The target was the ribosomal subunit interface protein from Rhodobacterales, possibly just one domain of it.

Target sequence: MEAKMNIKVTGRNLKIGQCLISYVEHQLAQVSNKYLLKPVTARITFSKEKYEYKCEASLHLSSGLTANCAGTANQIYTCYQQSITRLDKILRRHKRKMKNHHNSREVLDV

Starting minibinder: SEEEARRLFFDALPKAAKEAEERGEDEFDEFFELFALEEEDGNSSMSVEFDPETRTVTATIRADGKELTLTIPVAPQ

The two are predicted to dock like this:
């Protein structure tokens, strides 16, 4: 049984449907699994600002890393996809840093 | 199973949506509005069916007296 992330998806003056919530949960599980990360919590908040939707994403890992990003677009699905794409890039960079930092530590611990 | 079909739909959706956007197709806009947002006192549901012969998934969303379907291709296993 794999560890389960605590995911909260909310809307500011928007009622987010169960279909999108399920999709968000699915994608967050895939991203964390892709990089073999152990997220503890995720907060995804949607809002509408004038003519565009905004999706803010915050992911907290067991390692202590917090990844924050956002997306904006005319369509709510598109703003979410921007946010998850940016989140993926942040986690990819974090995974690379863990690799480099680990290697540096072992060399220095002679 | 419908759970497996739902997973296949979620996996295929980003590519299908991107291709529709590149073609300038509006049909995905209406579907995604129902997919993402609910009215204050409304309910929505989605059922998904996978067709192994055509290798497509069909999602049907029902909300507020509307029923919309979207059929998209699934990559081979």
């Amino acid at each position: 049984m794999e560890a389960k992330m605590n995911i909260k998806v909310t809307g500011r003056n928007l009622k987010i449907g169960q279909c999108l919530i399920s999709y968000v949960e699915h994608q967050l599980a895939q991203v964390s699994n892709k990089y073999l990360l152990k997220p503890v919590t995720a907060r995804i908040t949607f809002s509408k600002e004038k003519y565009e939707y905004k999706c803010e994403a915050s992911l907290h890992l067991s390692s202590g890393l917090t990844a924050n990003c956002a997306g904006t677009a005319n369509q709510i699905y598109t703003c979410y996809q921007q946010s998850i794409t940016r989140l993926d890039k942040i986690l990819r960079r974090h995974k690379r840093k863990m690799k480099n930092h680990h290697n540096s530590r072992e060399v220095l611990d002679v | 199973s419908e759970e497996e079909a739902r997973r296949l739909f979620f996996d295929a959706l980003p590519k299908a949506a991107k291709e529709a956007e590149e073609r300038g197709e509006d049909e995905f806009d209406e579907f995604f509005e129902l997919f993402a947002l609910e009215e204050e006192d409304g309910n929505s549901s989605m059922s998904v069916e996978f067709d192994p012969e055509t290798r497509t998934v069909t999602a049907t969303i029902r909300a507020d007296g509307k029923e919309l379907t979207l059929t998209i291709p699934v990559a081979p296993q």

Every structure and binding outcome here is a computed prediction, with no experimental measurement behind it.

In trial 1, the binder mutant Asp11→Asn + Ala17→Phe + Gly42→Gln was predicted to bind about as well as the starting design. Asn11 kept aspartate's hydrogen bonds to target His26 and Gln30, so those apparently needed no charge. Phe17 extended alanine's contact with target Tyr77 to Thr78. Gln42 lost glycine's backbone hydrogen bond to target Lys15, while nearby loop residues traded bonds to that lysine. The start remained the incumbent, the best design so far.

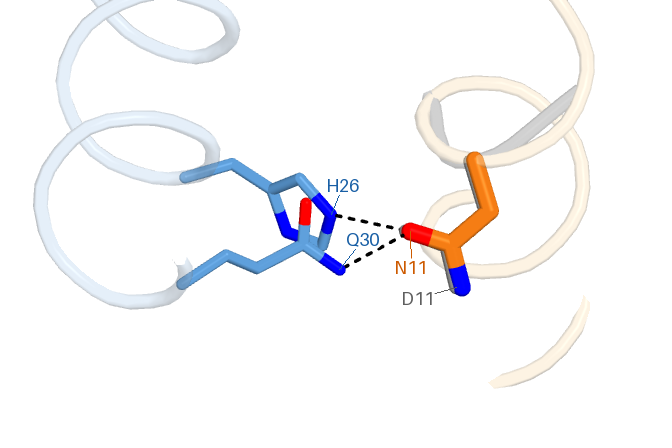
Asp11→Asn with target His26 and Gln30; in the close-ups, old side chains are gray, new ones orange and target residues blue. Dashes in these pictures mark polar contacts in a single prediction; the text follows the consensus of the predictions, so the two can differ.

Trial 2 was Phe10→Trp + Phe32→Asn + Ala36→Met, and the computed verdict was strongly destabilizing for binding. No reliable bound arrangement emerged. In the incumbent, Phe10 lay against target Ser22, Tyr23 and His26, Phe32 against Tyr77, and Ala36 against Leu20 and Ile76. Any of these packing sites could have been upset.

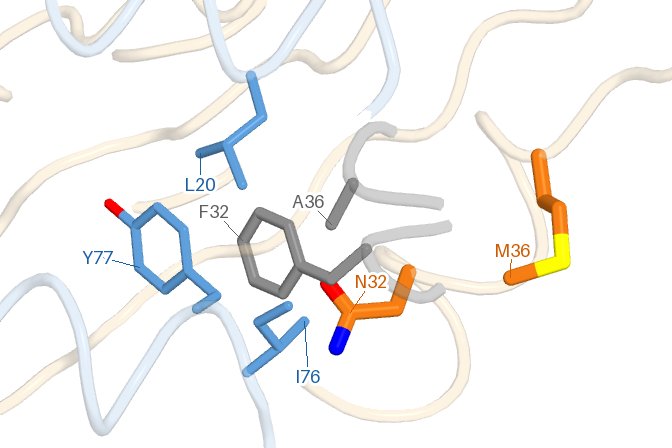
Ala36→Met and Phe32→Asn, overlaid on the earlier design's pose, with target Leu20, Ile76 and Tyr77.

Trial 3 put Phe35→Trp + Glu38→Tyr + Gly42→Tyr in the binder, which greatly weakened predicted binding. Trp35 still covered target Cys19, Leu20 and Tyr23 and reached Tyr77, but lost the backbone hydrogen bond to Leu20. Glu38 had held target Lys15 through both a salt bridge and a backbone hydrogen bond, whereas uncharged Tyr38 only grazed it. Tyr42 made no lasting contact. The loop's grip on that lysine seemed to have come undone.

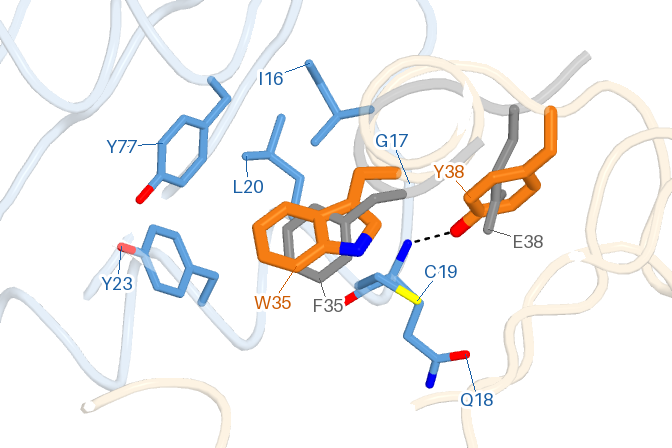
Phe35→Trp and Glu38→Tyr with target Ile16 through Leu20, Tyr23 and Tyr77.

The trial 4 mutant, Phe10→His + Pro14→Tyr + Glu38→Thr, was expected to bind far less avidly than the incumbent. The smaller, more polar His10 retained only target Tyr23 from phenylalanine's patch, and Thr38 gave up the bonds to target Lys15. Tyr14 settled against target Gln81, which proline had only brushed, but that evidently did not compensate.

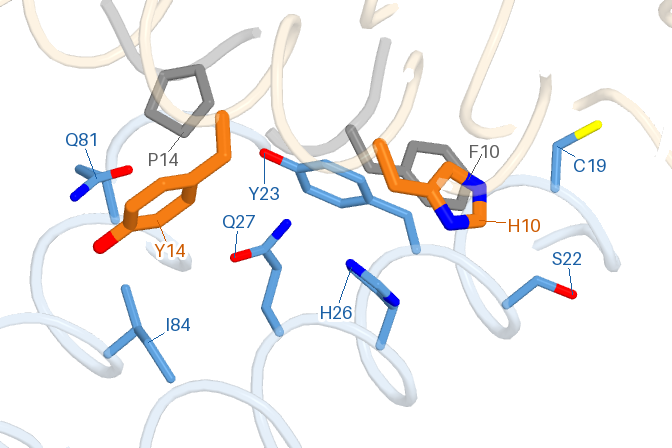
Phe10→His and Pro14→Tyr with target residues including Ser22, Tyr23, His26 and Gln81.

For trial 5, Asp11→Ala + Pro14→Ile + Phe32→Gln, the prediction was a large loss of binding, with no trustworthy placement on the target. Alanine could not supply the side-chain hydrogen bonds to target His26 and Gln30, and glutamine removed the ring that had met target Tyr77. Pro14 had made little contact, though replacing it could have altered the first helix.

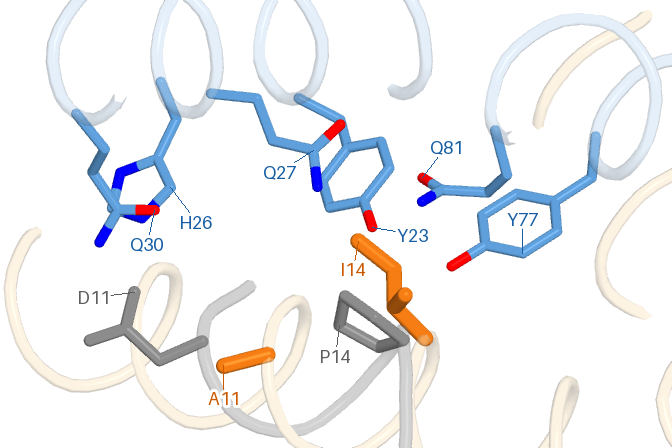
Pro14→Ile and Asp11→Ala, overlaid on the earlier design's pose, with target residues including His26, Gln30 and Tyr77.

Trial 6 changed the binder's loop with Glu38→Leu + Glu39→Asp + Glu40→Tyr and sharply weakened modelled binding. Leu38 left target Lys15 for a backbone hydrogen bond with Gln18 and packing on Cys19. Asp39 made only glancing contacts, and Tyr40 leaned on target Lys15 in place of a backbone bond. Binder Leu37 also lost target Ile76, suggesting that the loop had slipped.

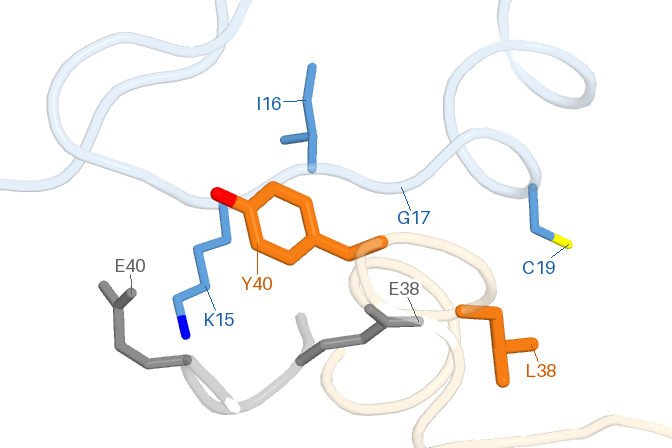
Glu38→Leu and Glu40→Tyr, with the old binder overlaid on the new pose, near target Lys15, Ile16, Gly17 and Cys19.

In trial 7, the Leu13→Phe + Phe35→Arg + Ala36→Lys mutant was predicted to bind much more weakly, and its position on the target was uncertain. Leu13 had touched target Tyr23 and Tyr77. The other edits put positive charges where the binder had covered target Cys19, Leu20 and Ile76, and burying charge against such nonpolar residues is usually costly.

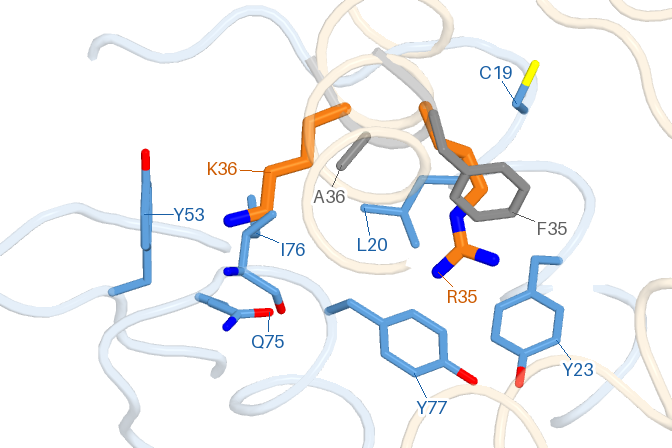
Ala36→Lys and Phe35→Arg, overlaid on the earlier design's pose, with target residues including Cys19, Leu20, Tyr23 and Ile76.

Trial 8, Phe35→Trp + Leu37→Glu + Gly42→Glu, was computed to be plainly destabilizing for binding. Trp35 kept phenylalanine's packing partners, but Glu37 abandoned leucine's contacts with target Tyr53 and Ile76, and Glu42 hardly reached target Lys15. The backbone bonds to target Gly17 and Lys15 moved from binder positions 36 and 38 to 35 and 37, as though the segment had slid by one residue.

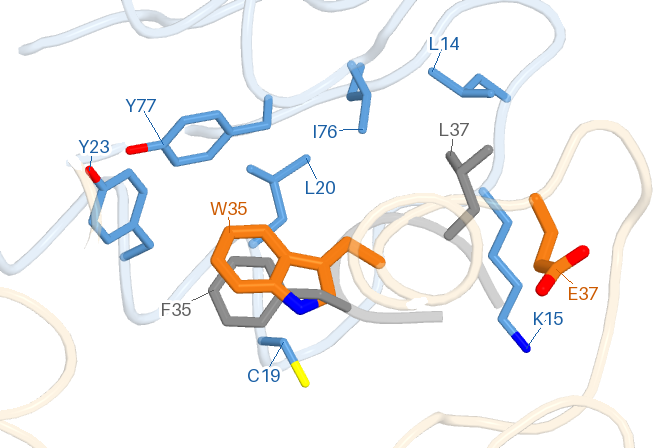
Phe35→Trp and Leu37→Glu with target residues including Lys15, Leu20, Tyr23 and Ile76.

Trial 9 introduced Asp11→Asn + Phe32→Arg + Leu37→Ser, and predicted binding fell steeply. Asn11 again preserved its hydrogen bonds, which pointed suspicion at the other edits. Arg32 still lay against target Tyr77, but small, polar Ser37 kept none of leucine's packing. Backbone bonds from binder Phe35 and Ala36 to target Leu20 and Gly17 disappeared too.

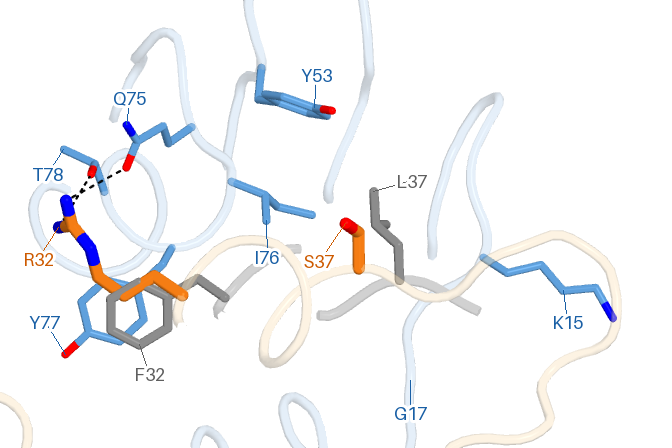
Leu37→Ser and Phe32→Arg with target residues including Tyr53, Ile76 and Tyr77.

The trial 10 mutant, Phe10→Trp + Phe35→Tyr + Glu38→Gln, was expected to bind far less well than the incumbent, and no convincing complex was found. These looked like conservative edits, but together they enlarged the ring at target His26, added a hydroxyl near target Leu20 and removed the charge facing target Lys15. Their separate effects could not be untangled.

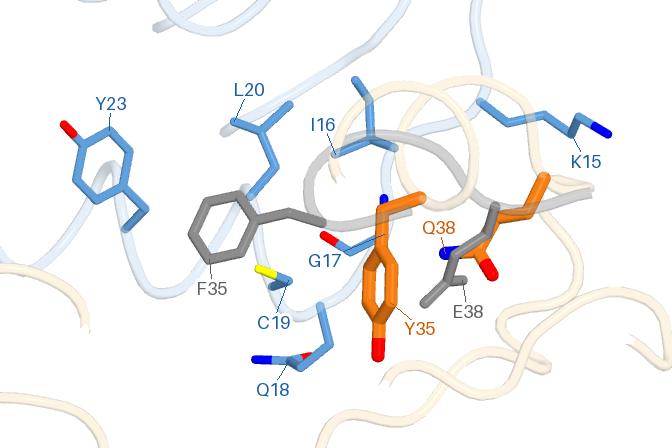
Glu38→Gln and Phe35→Tyr with target Lys15 through Leu20 and Tyr23.

Trial 11 was Phe10→Gln + Asp11→Met + Leu13→Glu, with a predicted verdict of severely destabilizing for binding and no dependable bound structure. The binder's first helix had offered nonpolar side chains to target Tyr23 and a polar one to target His26 and Gln30. These edits reversed that pattern, probably mismatching both surfaces.

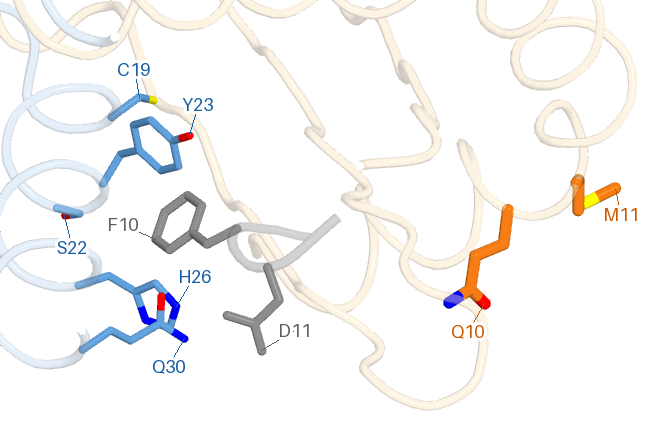
Phe10→Gln and Asp11→Met, overlaid on the earlier design's pose, with target Cys19, Ser22, Tyr23, His26 and Gln30.

In trial 12, Leu13→Ala + Ala36→Phe + Glu38→Asp greatly weakened the binder's computed binding. Phe36 kept alanine's contacts and added target Tyr23, Phe46, Tyr77 and Tyr80. However, Ala13 fell out of contact, and the shorter Asp38 kept the backbone bond to target Lys15 without the salt bridge. A wider reach at one position did not make a better design overall.

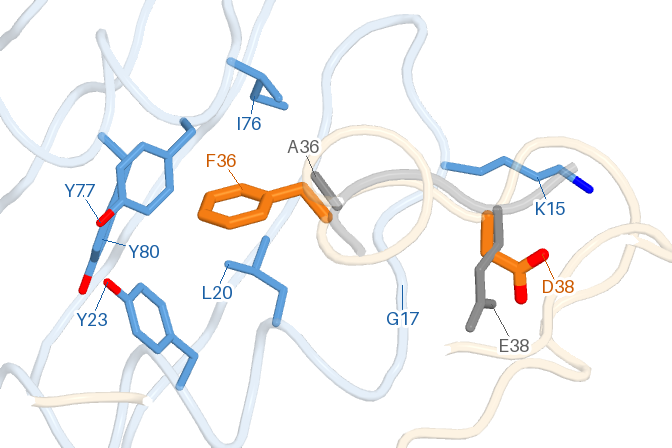
Ala36→Phe and Glu38→Asp with target residues including Lys15, Leu20, Tyr77 and Tyr80.

The trial 13 mutant, Ala17→Tyr + Phe32→Asp + Gly42→Gln, was predicted to bind far less avidly, with no credible placement. Gln42 and an aromatic residue at 17 had been tolerated in trial 1. That made Asp32, a carboxylate replacing the ring against target Tyr77, the leading suspect, though it was not tested alone.

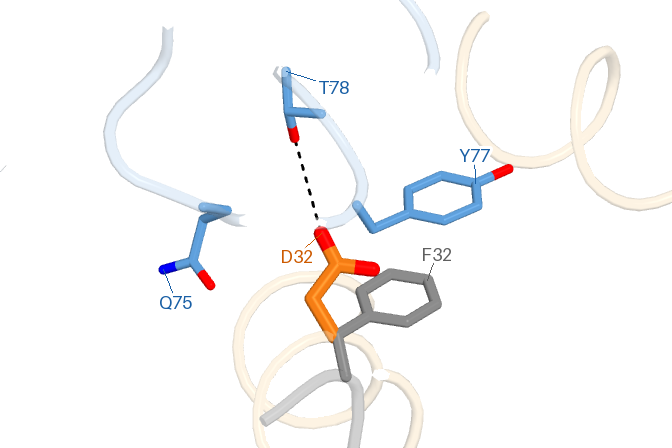
Phe32→Asp with target Gln75, Tyr77 and Thr78.

For trial 14, Leu13→His + Phe32→Glu + Ala36→Pro, the modelled result was a major loss of binding, again without a reliable complex. Polar side chains replaced the nonpolar ones at 13 and 32 that had met target Tyr77. Proline also lacks a backbone NH and could have distorted the helix end where Ala36 had hydrogen-bonded to target Gly17.

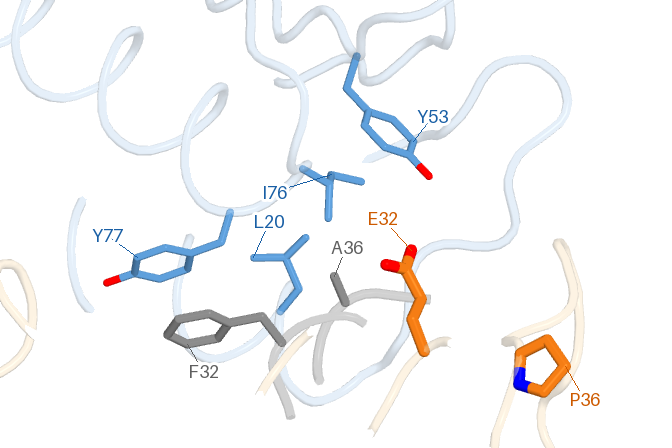
Ala36→Pro and Phe32→Glu, overlaid on the earlier design's pose, with target Leu20, Tyr53, Ile76 and Tyr77.

Trial 15 put Ala17→Gly + Asp29→Phe + Lys66→Arg in the binder and plainly strengthened predicted binding. Phe29 traded aspartate's hydrogen bond to target Gln75 for packing on Gln75 and Tyr77. Gly17 only skimmed that tyrosine, and position 66 stayed off the interface. Binder Phe28 now met target Tyr77 as well, Pro14 formed a backbone hydrogen bond to it, and Glu21 bonded to target Thr78.

Some contacts went, including binder Leu13 with target Tyr77 and the backbone bond from binder Phe35 to target Leu20. Better enclosure of the tyrosine plausibly outweighed them, although no single edit could be credited. This became the incumbent, with all three edits carried forward.

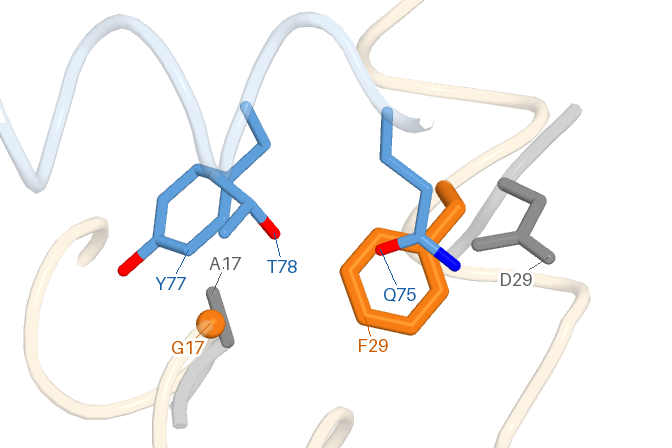
Asp29→Phe and Ala17→Gly with target Gln75, Tyr77 and Thr78.

In trial 16, the Phe10→Asn + Phe28→Lys + Phe29→Leu mutant was expected to bind much more weakly than the new incumbent. Asn10 kept target Tyr23 and His26 but lost Ser22. Neither Lys28 nor Leu29 packed on target Tyr77, though Leu29 retained Gln75. Unchanged binder Phe32 also lost the contacts it had by then made with target Leu20, Tyr23 and Ile76, suggesting that the neighboring rings had helped seat it.

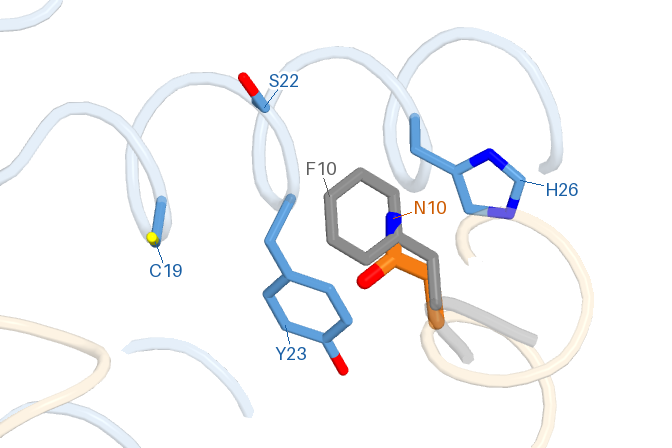
Phe10→Asn with target Cys19, Ser22, Tyr23 and His26.

Trial 17, Glu27→Arg + Asn43→Asp + Val74→Ala, was computed to be plainly stabilizing for binding. None of these positions touched the target consistently before or after. Binder Glu40 gained a backbone hydrogen bond to target Lys15, but the contacts did not otherwise explain the improvement. These edits were kept too.

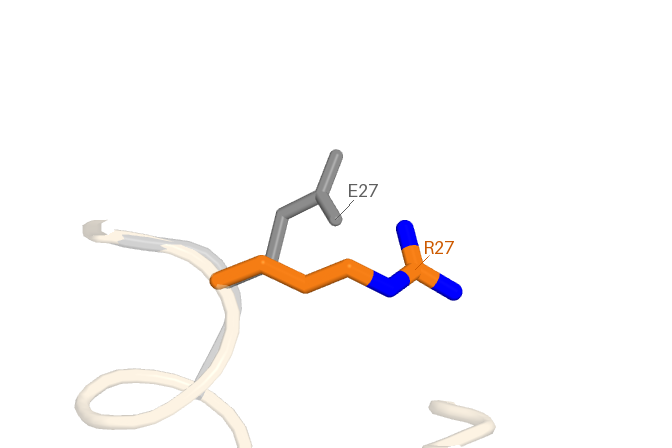
Glu27→Arg, with no target residue close enough to be drawn.

The best design overall therefore combined Ala17→Gly + Glu27→Arg + Asp29→Phe + Asn43→Asp + Lys66→Arg + Val74→Ala. It was predicted to bind far better than the start, with a confidently modelled interface.

Final sequence: SEEEARRLFFDALPKAGKEAEERGEDRFFEFFELFALEEEDGDSSMSVEFDPETRTVTATIRADGRELTLTIPAAPQ

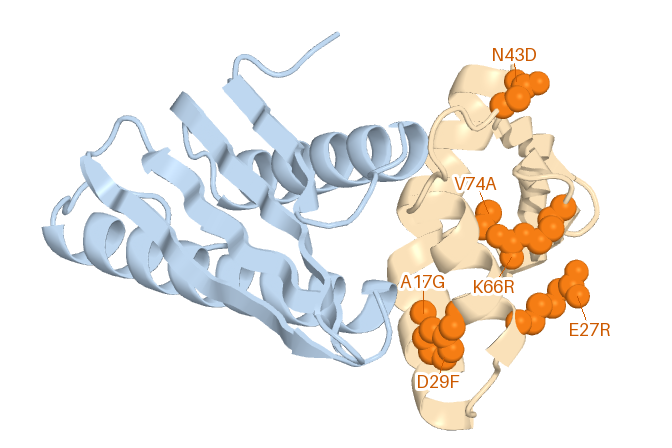
The whole final complex, with the target pale blue, the binder pale orange and side chains differing from the start as orange spheres.

Since edits always came in groups, the preferences at individual positions remained inferences. The predictions favored a nonpolar, largely aromatic binder face: Phe28, Phe29 and Phe32 around target Tyr77, Phe10 on target Ser22, Tyr23 and His26, and Phe35 on target Cys19, Leu20 and Tyr23. They also favored leucine at 13 against target Tyr23, a small Ala36 against target Leu20 and Ile76, and leucine at 37 against target Leu14, Tyr53 and Ile76.

Among polar contacts, they favored aspartate or asparagine at 11 for target His26 and Gln30, along with backbone hydrogen bonds from binder 36 to target Gly17 and from 38 and 40 to target Lys15. Every variant replacing Glu38 fared far worse, although its salt bridge was not among the final contacts. Binder Glu21 and Glu33 added hydrogen bonds to target Thr78 and Tyr53.

What the predictions disfavored were designs with polar or charged replacements at binder positions 10, 13, 32, 35 or 37, larger rings at 10 or 35, bulk or proline at 36, or a loop shifted along target Lys15 to Gly17.